# A minibinder against a Bacteroidota STAS/SEC14 domain-containing protein

Target sequence: MKTVFEEDYLICHFDEESKVLHHIWKDKAKGDNFRKGLLKVYDTYIALKKDHPGLHWLADTRKLSVLPLADQQWLDDTWNELLFVQAGVKTHAVIIGDDAFAKYAMEKFKNTMNKRYASQQIKLETFVDEREAYDWFKKLNREG

Starting minibinder, 73 residues: EKYSNKYKDGDTIYTLIDYDLENPDEKTITFKVKDENGEEYKLVMYVTGEPSGEAALLDKDGKLIKIVSLEKQ

Predicted starting complex, target first:
């Protein structure tokens, strides 16, 4: 696992063995830093995907700050298309911890994205911790 | 059990009772919650791949009370 960049609000690792681009939010991810950070992960994904077909996407949101409604609207209006269509992410995991609200919201997100982007054949999952997420990616790598 | 089903807004603790996946608006999810006195409310959140955010707190009839920031208990 190699750190590809680090900010005071976000750290991003590339794990070449598991083929995972793994970003971890810190508690300072607010204001302009949220969108800037996601766009930097996006650029890193595009650069790495050329040499790593099947690169997985992992978001650790356990320390993500409360986002204003405008950022949440941007995620739906702009970000989801960048992620699933432009970057072409096929395998997407989110670490949510033990949050029941996030769990049910992520179940609906999975259904909505699979309906909206049906032709992309996206695999979306949520996990309590990193170990479960990496076990899933290792399983996907063995099957692929 | 494994998942926290409570959030705090000021001095009030709200407990998750249920959720409505049949809501046709694909952008949001509606939760049914109760306060410590058993009064029921609705909590409406955006559905995102980066879960965290503000939510709309509504009374049981759907009238907006205020915007809240979810803090886990």
């Amino acid at each position: 696992m190699k750190t590809v960049f680090e900010e005071d609000y976000l750290i991003c690792h590339f794990d070449e063995e598991s083929k995972v681009l793994h970003h971890i939010w810190k508690d300072k991810a607010k204001g302009d830093n949220f969108r800037k950070g996601l766009l930097k992960v996006y650029d890193t994904y595009i650069a790495l995907k050329k040499d790593h077909p099947g690169l997985h996407w992992l978001a650790d949101t356990r320390k993500l700050s409360v986002l204003p409604l405008a950022d949440q609207q941007w995620l739906d209006d702009t970000w989801n298309e960048l992620l699933f269509v432009q970057a072409g992410v096929k395998t997407h995991a989110v670490i949510i911890g033990d949050d029941a609200f996030a769990k049910y919201a992520m179940e609906k997100f999975k259904n909505t994205m699979n309906k909206r982007y049906a032709s992309q054949q996206i695999k979306l999952e949520t996990f309590v911790d990193e170990r479960e997420a990496y076990d899933w990616f290792k399983k996907l790598n063995r099957e692929g | 059990e494994k998942y926290s089903n409570k959030y705090k807004d000021g001095d009030t603790i709200y407990t998750l009772i249920d959720y409505d996946l049949e809501n046709p608006d694909e952008k949001t999810i509606t939760f049914k919650v109760k306060d410590e006195n058993g009064e029921e409310y609705k909590l409406v959140m955006y559905v995102t791949g980066e879960p965290s955010g503000e939510a709309a707190l509504l009374d049981k009839d759907g009238k907006l009370i205020k915007i809240v920031s979810l803090e886990k208990q």

The site on this STAS/SEC14 domain-containing protein included a helix presenting F101, Y104, A105, K108 and F109, with an acidic loop (D98, D99) before it and T112 and R116 farther along. Nearby lay a largely hydrophobic pocket involving target W25, F34, L38, T61, L75, V94 and M106. The binder laid strand side chains against the helix and reached into the pocket with its loop from V47 to S52.

All structures and outcomes here were predicted by modelling, and none was checked by experiment. Each variant carried one replacement in the binder and was compared with the working design, meaning the best design up to that point.

## The ends of the target helix

K6Y was predicted to be neutral. The lysine, in the binder's first strand, only grazed target F101, and tyrosine did the same. An aromatic ring apparently had little to offer from such a peripheral position, and the starting sequence remained the working design.

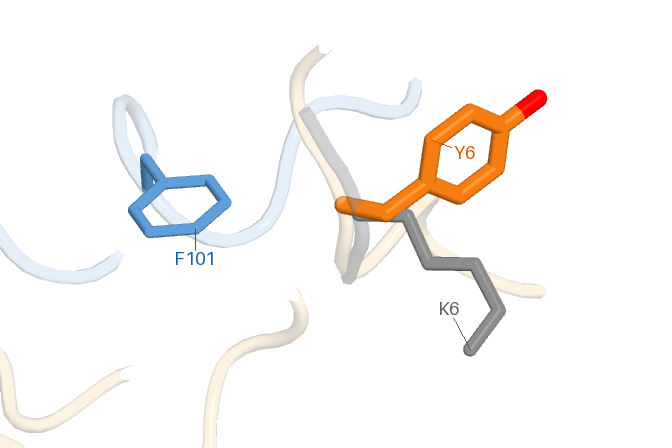
K6Y beside target F101, with the old side chain in gray, the new one in orange and the target in blue. Only one of the repeated predictions is pictured each time, with dashes for its possible hydrogen bonds; only those that persist from model to model count as bonds in the text.

E26R was expected to reduce affinity. The loop glutamate had rested against target T112 and formed a salt bridge with target R116. Arginine kept neither interaction and merely brushed target K108, which also lost its hydrogen bond to the backbone of binder D25. Reversing the charge probably turned attraction into repulsion along this basic stretch, and E26 was retained.

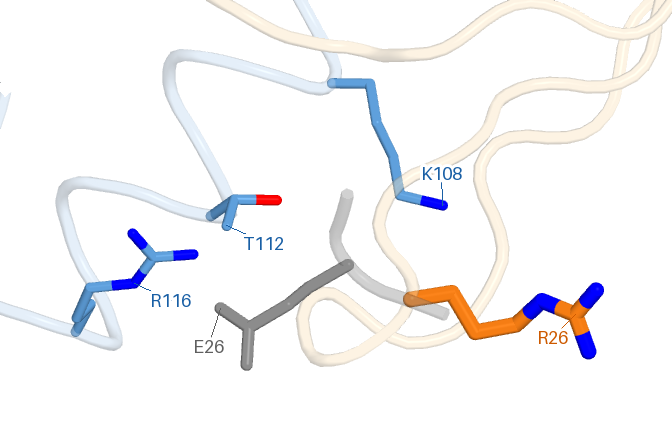
E26R with target K108, T112 and R116.

## The pocket and its surroundings

The replacement G49P was predicted to leave binding about the same. Glycine, in the pocket loop, had made only glancing contact with target H92, V94, M106 and F109. Proline settled against target F109, while binder S52 gained contact with target V66 and L67. The loop seemed to accommodate a compact, rigid residue without profiting from it, so glycine stayed.

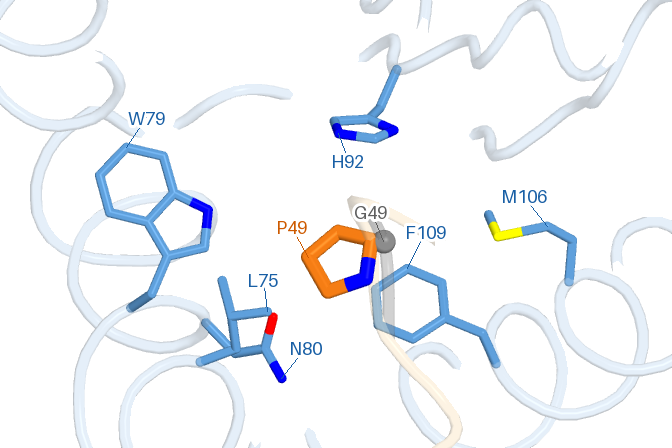
G49P among target L75, W79, N80, H92, M106 and F109.

At the same position, G49F was predicted to diminish binding. The ring reached target T61, L75, V94 and M106, a seemingly suitable setting for phenylalanine. However, binder P51 lost contact with target T61 and M106, and binder S52 with target L64. The large side chain may have competed for surface that its own loop already used. It was not kept.

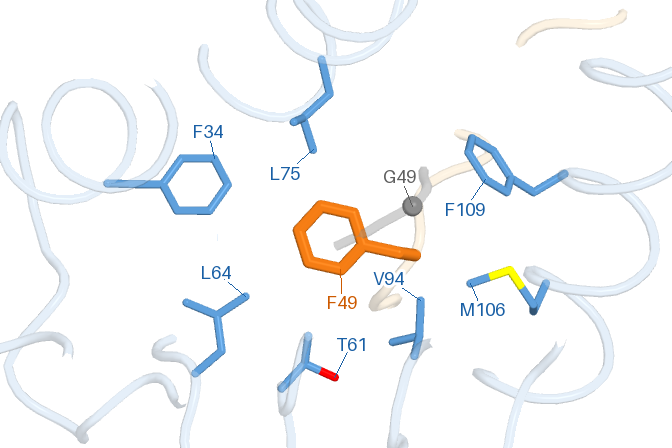
G49F among target residues including T61, L64, L75, V94 and M106.

For K27N, the predicted effect was neutral. The loop lysine had formed a salt bridge with target D76. Asparagine still touched that aspartate but hydrogen-bonded to target R116, and the backbone of binder N23 lost its bond to target K108. The polar gains and losses plausibly cancelled, and the working design did not change.

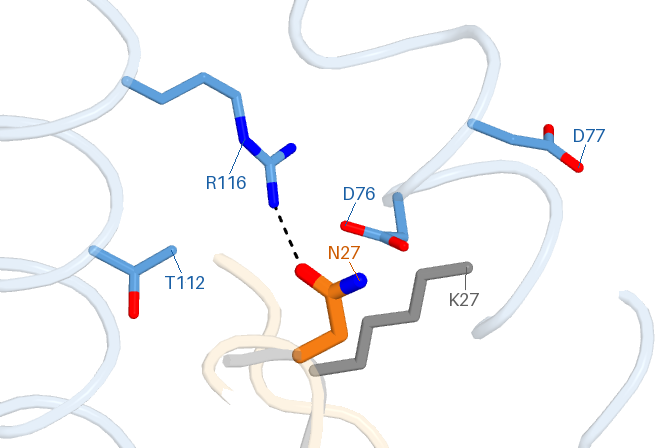
K27N with target D76, D77, T112 and R116.

V47E was predicted to be deleterious. Valine, at the start of the pocket loop, had lain against target K108 and F109. Glutamate preserved those contacts and added hydrogen bonds to target T112 and the F109 backbone. Elsewhere, binder E50 parted from target F34, binder P51 from target T61, and binder D25 lost its backbone bond to target K108. The new bonds may not have repaid these losses and the cost of stripping water from a carboxylate. Valine remained.

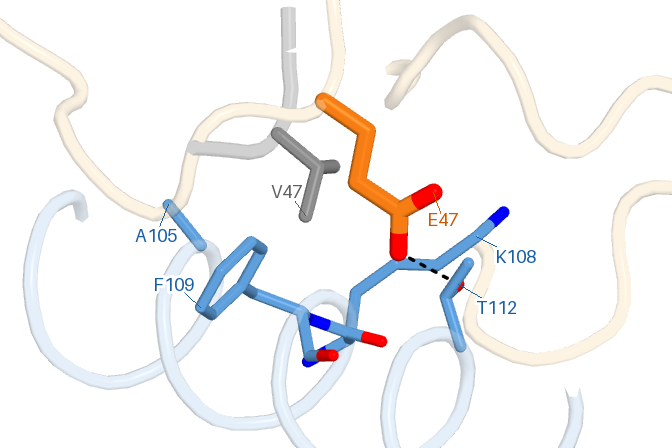
V47E beside target A105, K108, F109 and T112.

## The surface from target D99 to K108

F31A was expected to reduce affinity greatly. From the third strand, phenylalanine had engaged both F101 and Y104 of the target, whereas alanine reached only F101. Binder V33 also lost its contact with that ring, and new interactions of binder Y7 and L16 nearby did not compensate. The size of the penalty suggested that F31, which was retained, supported a hydrophobic cluster spanning the interface.

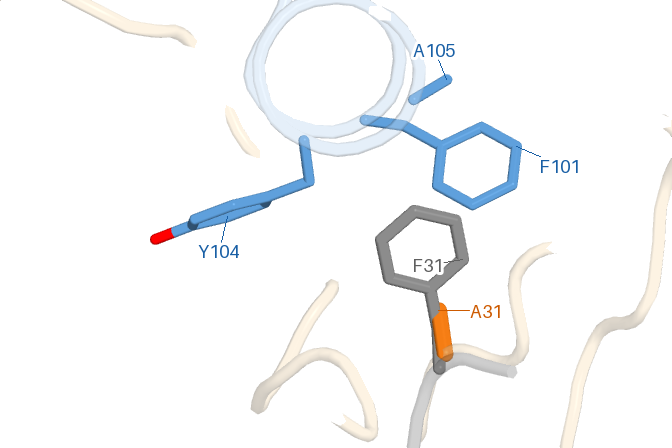
F31A facing target F101, Y104 and A105.

Diminished binding was also predicted for L16F. Both leucine and phenylalanine at this second-strand position met target F101 and Y104, and the only loss was the backbone hydrogen bond from binder N23 to target K108. The contacts did not clearly explain the result, although a rigid ring may have fitted less well than the leucine, which stayed.

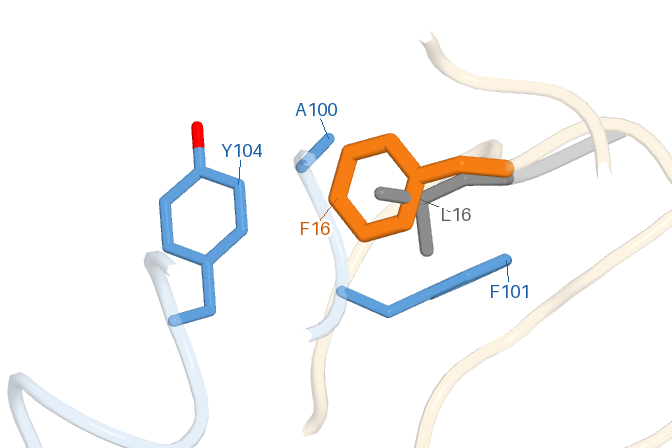
L16F against target A100, F101 and Y104.

V33Y was predicted to be deleterious and was discarded. The third-strand valine had touched target F101, but tyrosine found no stable contact with the target. Among other shifts, binder I29 exchanged target Y104 for K108, and binder Y3 lost target V128. The space beside the target's ring probably suited a small aliphatic group better than a long aromatic one.

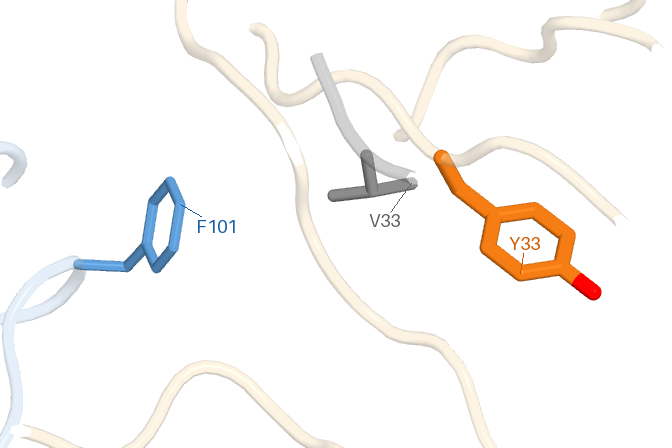
V33Y near target F101.

N23Q was expected to have little effect on affinity. The backbone of this loop residue had hydrogen-bonded to target K108, whereas glutamine made no lasting target contact. That bond therefore appeared dispensable, which also made its loss an unlikely explanation for the L16F result. Asparagine was left in place.

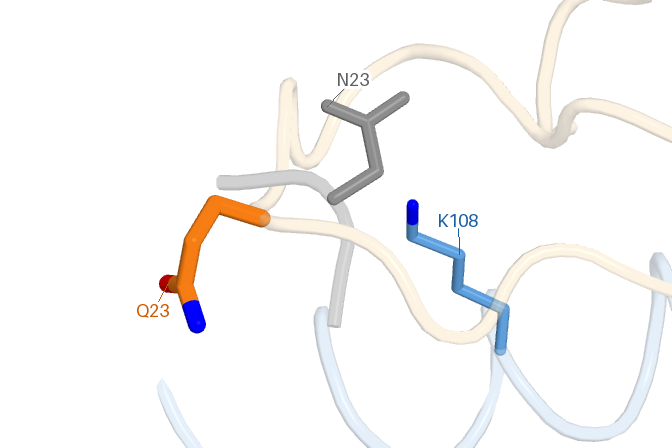
N23Q near target K108.

Y7K was predicted to boost binding. Tyrosine in the first strand had leaned against target F101. Lysine maintained that contact and added a salt bridge to target D99, while binder L21 came into contact with target K108. Lysine likely suited this boundary because its methylene chain could cover a hydrophobic ring while its charged tip reached the acidic loop. The variant became the working design.

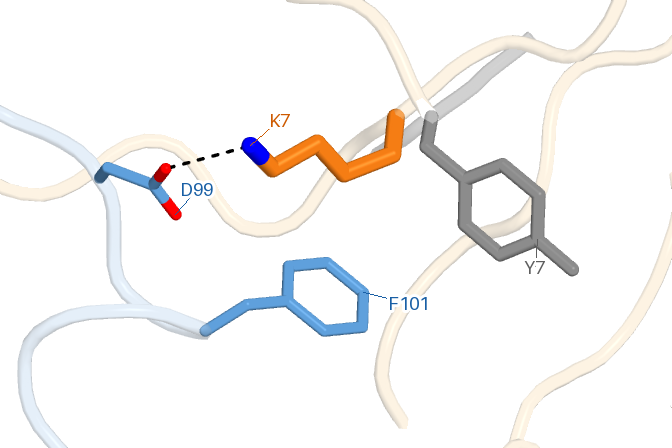
Y7K with target D99 and F101.

## The binder's pocket loop

Made with K7 in place, V47A was predicted to be neutral. Alanine held on to target K108 but no longer reached target F109. Taken with V47E, this suggested that the position tolerated a smaller nonpolar side chain more readily than a longer, charged one. The working design kept valine.

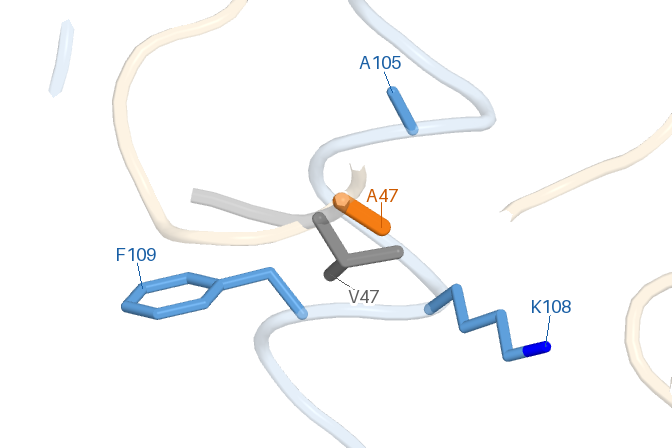
V47A beside target A105, K108 and F109.

Reduced affinity was expected from G49Y. Unlike glycine, tyrosine pressed against target T61, L75 and V94. Its binder neighbour E50, however, lost its hydrogen bonds to target H23 and W25 and its contact with F34, turning instead to target T61 and L64. As with phenylalanine, an aromatic ring here seemed to gain contacts at the expense of the rest of the loop, and glycine was again retained.

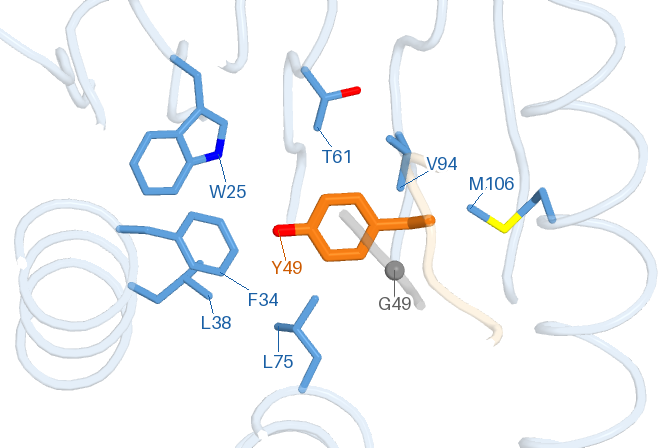
G49Y among target residues including W25, F34, T61, L75 and V94.

## The loops at the edges of the interface

Y3A was predicted to leave binding essentially unchanged. Tyrosine, near the binder's N terminus, had spread across target D98, A100, K103 and V128, while alanine touched only D98. Binder L16 gained contact with target A100 and the binder Y46 backbone bonded to target Q72, although binder L21 and F31 each gave up a contact. Despite its broad footprint, the ring apparently contributed little on balance. The replacement was not carried forward.

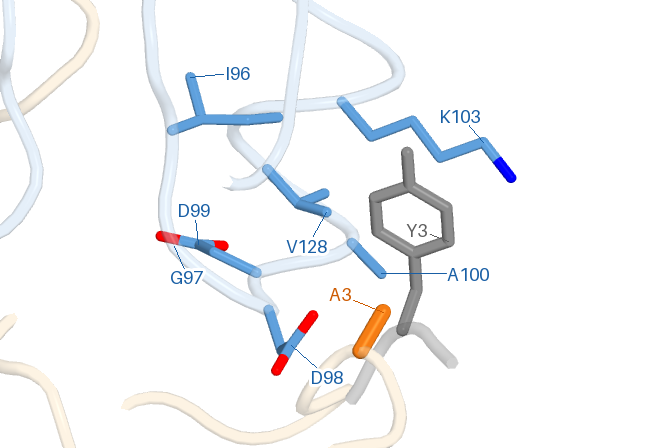
Y3A beside target residues including D98, D99, A100, K103 and V128.

K27N, now made in the design containing K7, was expected to enhance affinity. In this background binder K27 touched target D76 without forming the earlier salt bridge, and asparagine supplied a hydrogen bond to that aspartate. Binder Y46 gained target D76 and a backbone bond to target Q72 while leaving L69. Binder V47 gained target A105, though binder L21 lost target K108 and binder F31 lost target Y104.

The contrast with the earlier neutral result may have arisen because there was no longer a salt bridge to surrender, and because the amide found a different partner. N27 joined K7 in the working design.

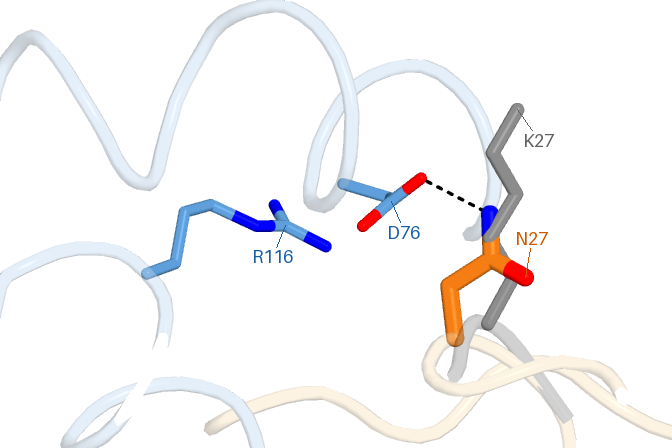
K27N with target D76 and R116.

Y3R was predicted to diminish binding. Arginine kept none of the tyrosine's contacts with target D98, A100, K103 and V128, and formed no salt bridge despite the nearby aspartates. Farther away, binder Y46, V47 and P51 lost target D76, A105 and V94, respectively. Since alanine had been tolerated in the preceding working design, the penalty probably came from arginine's charge or length more than from removal of the ring. Tyrosine stayed.

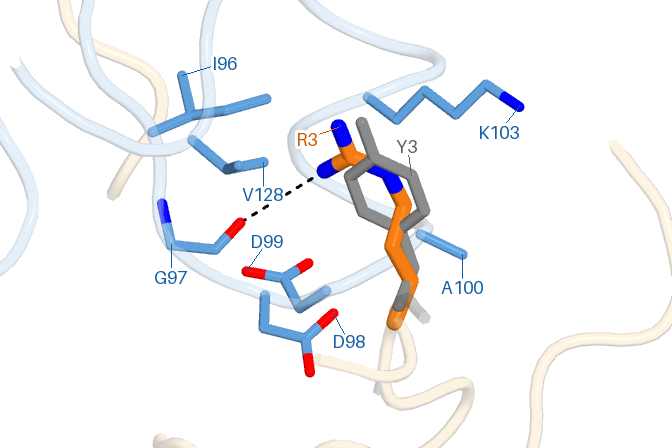
Y3R beside target residues including D98, D99, A100, K103 and V128.

A neutral outcome was predicted for D25Q. Both aspartate and glutamine hydrogen-bonded to target K108 through the backbone, so the side chain and its charge seemed to matter little at this loop position. The replacement was not adopted.

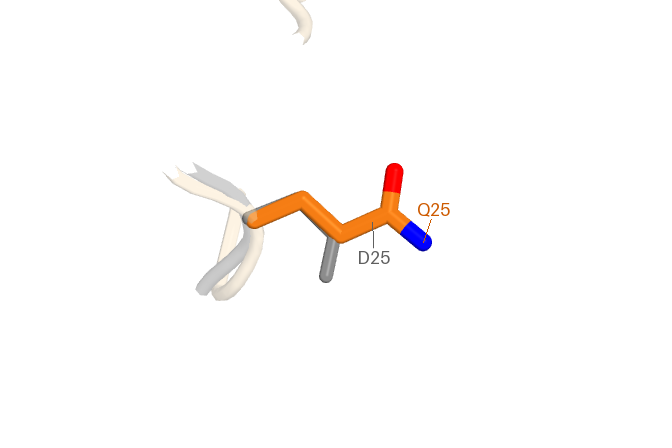
D25Q, with no target residue close enough to be drawn.

## The interface as a whole

The best design carried Y7K and K27N, which together were expected to enhance affinity greatly over the starting minibinder. Its interface was modelled with confidence.

Final sequence: EKYSNKKKDGDTIYTLIDYDLENPDENTITFKVKDENGEEYKLVMYVTGEPSGEAALLDKDGKLIKIVSLEKQ

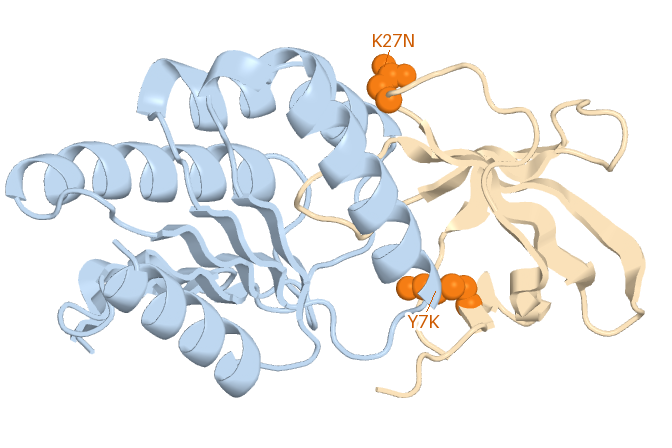
The final complex, with the target in pale blue, the binder in pale orange and the side chains from Y7K and K27N as orange spheres.

Over target F101 and Y104, the predictions favored a closely fitted hydrophobic surface: phenylalanine at binder position 31, accompanied by leucine at 16 and valine at 33. Truncating F31 carried the largest predicted penalty, while aromatic replacements at 16 and 33 were also unfavorable.

In the pocket, they favored a compact residue at binder position 49, glycine or proline, which left binder E50 bonded to target H23 and W25 and binder P51 against target T61 and M106. Valine or alanine served at binder position 47. Aromatic rings at 49 and glutamate at 47 were choices to avoid, even though each made new contacts of its own.

Around the edges, the predictions favored polar partners for the target's charges: lysine at binder position 7 for target D99, glutamate at 26 for target R116 and, once K7 was present, asparagine at 27 for target D76. Arginine was disfavored at binder positions 3 and 26, whereas positions 6, 23 and 25 were indifferent to the replacements tried.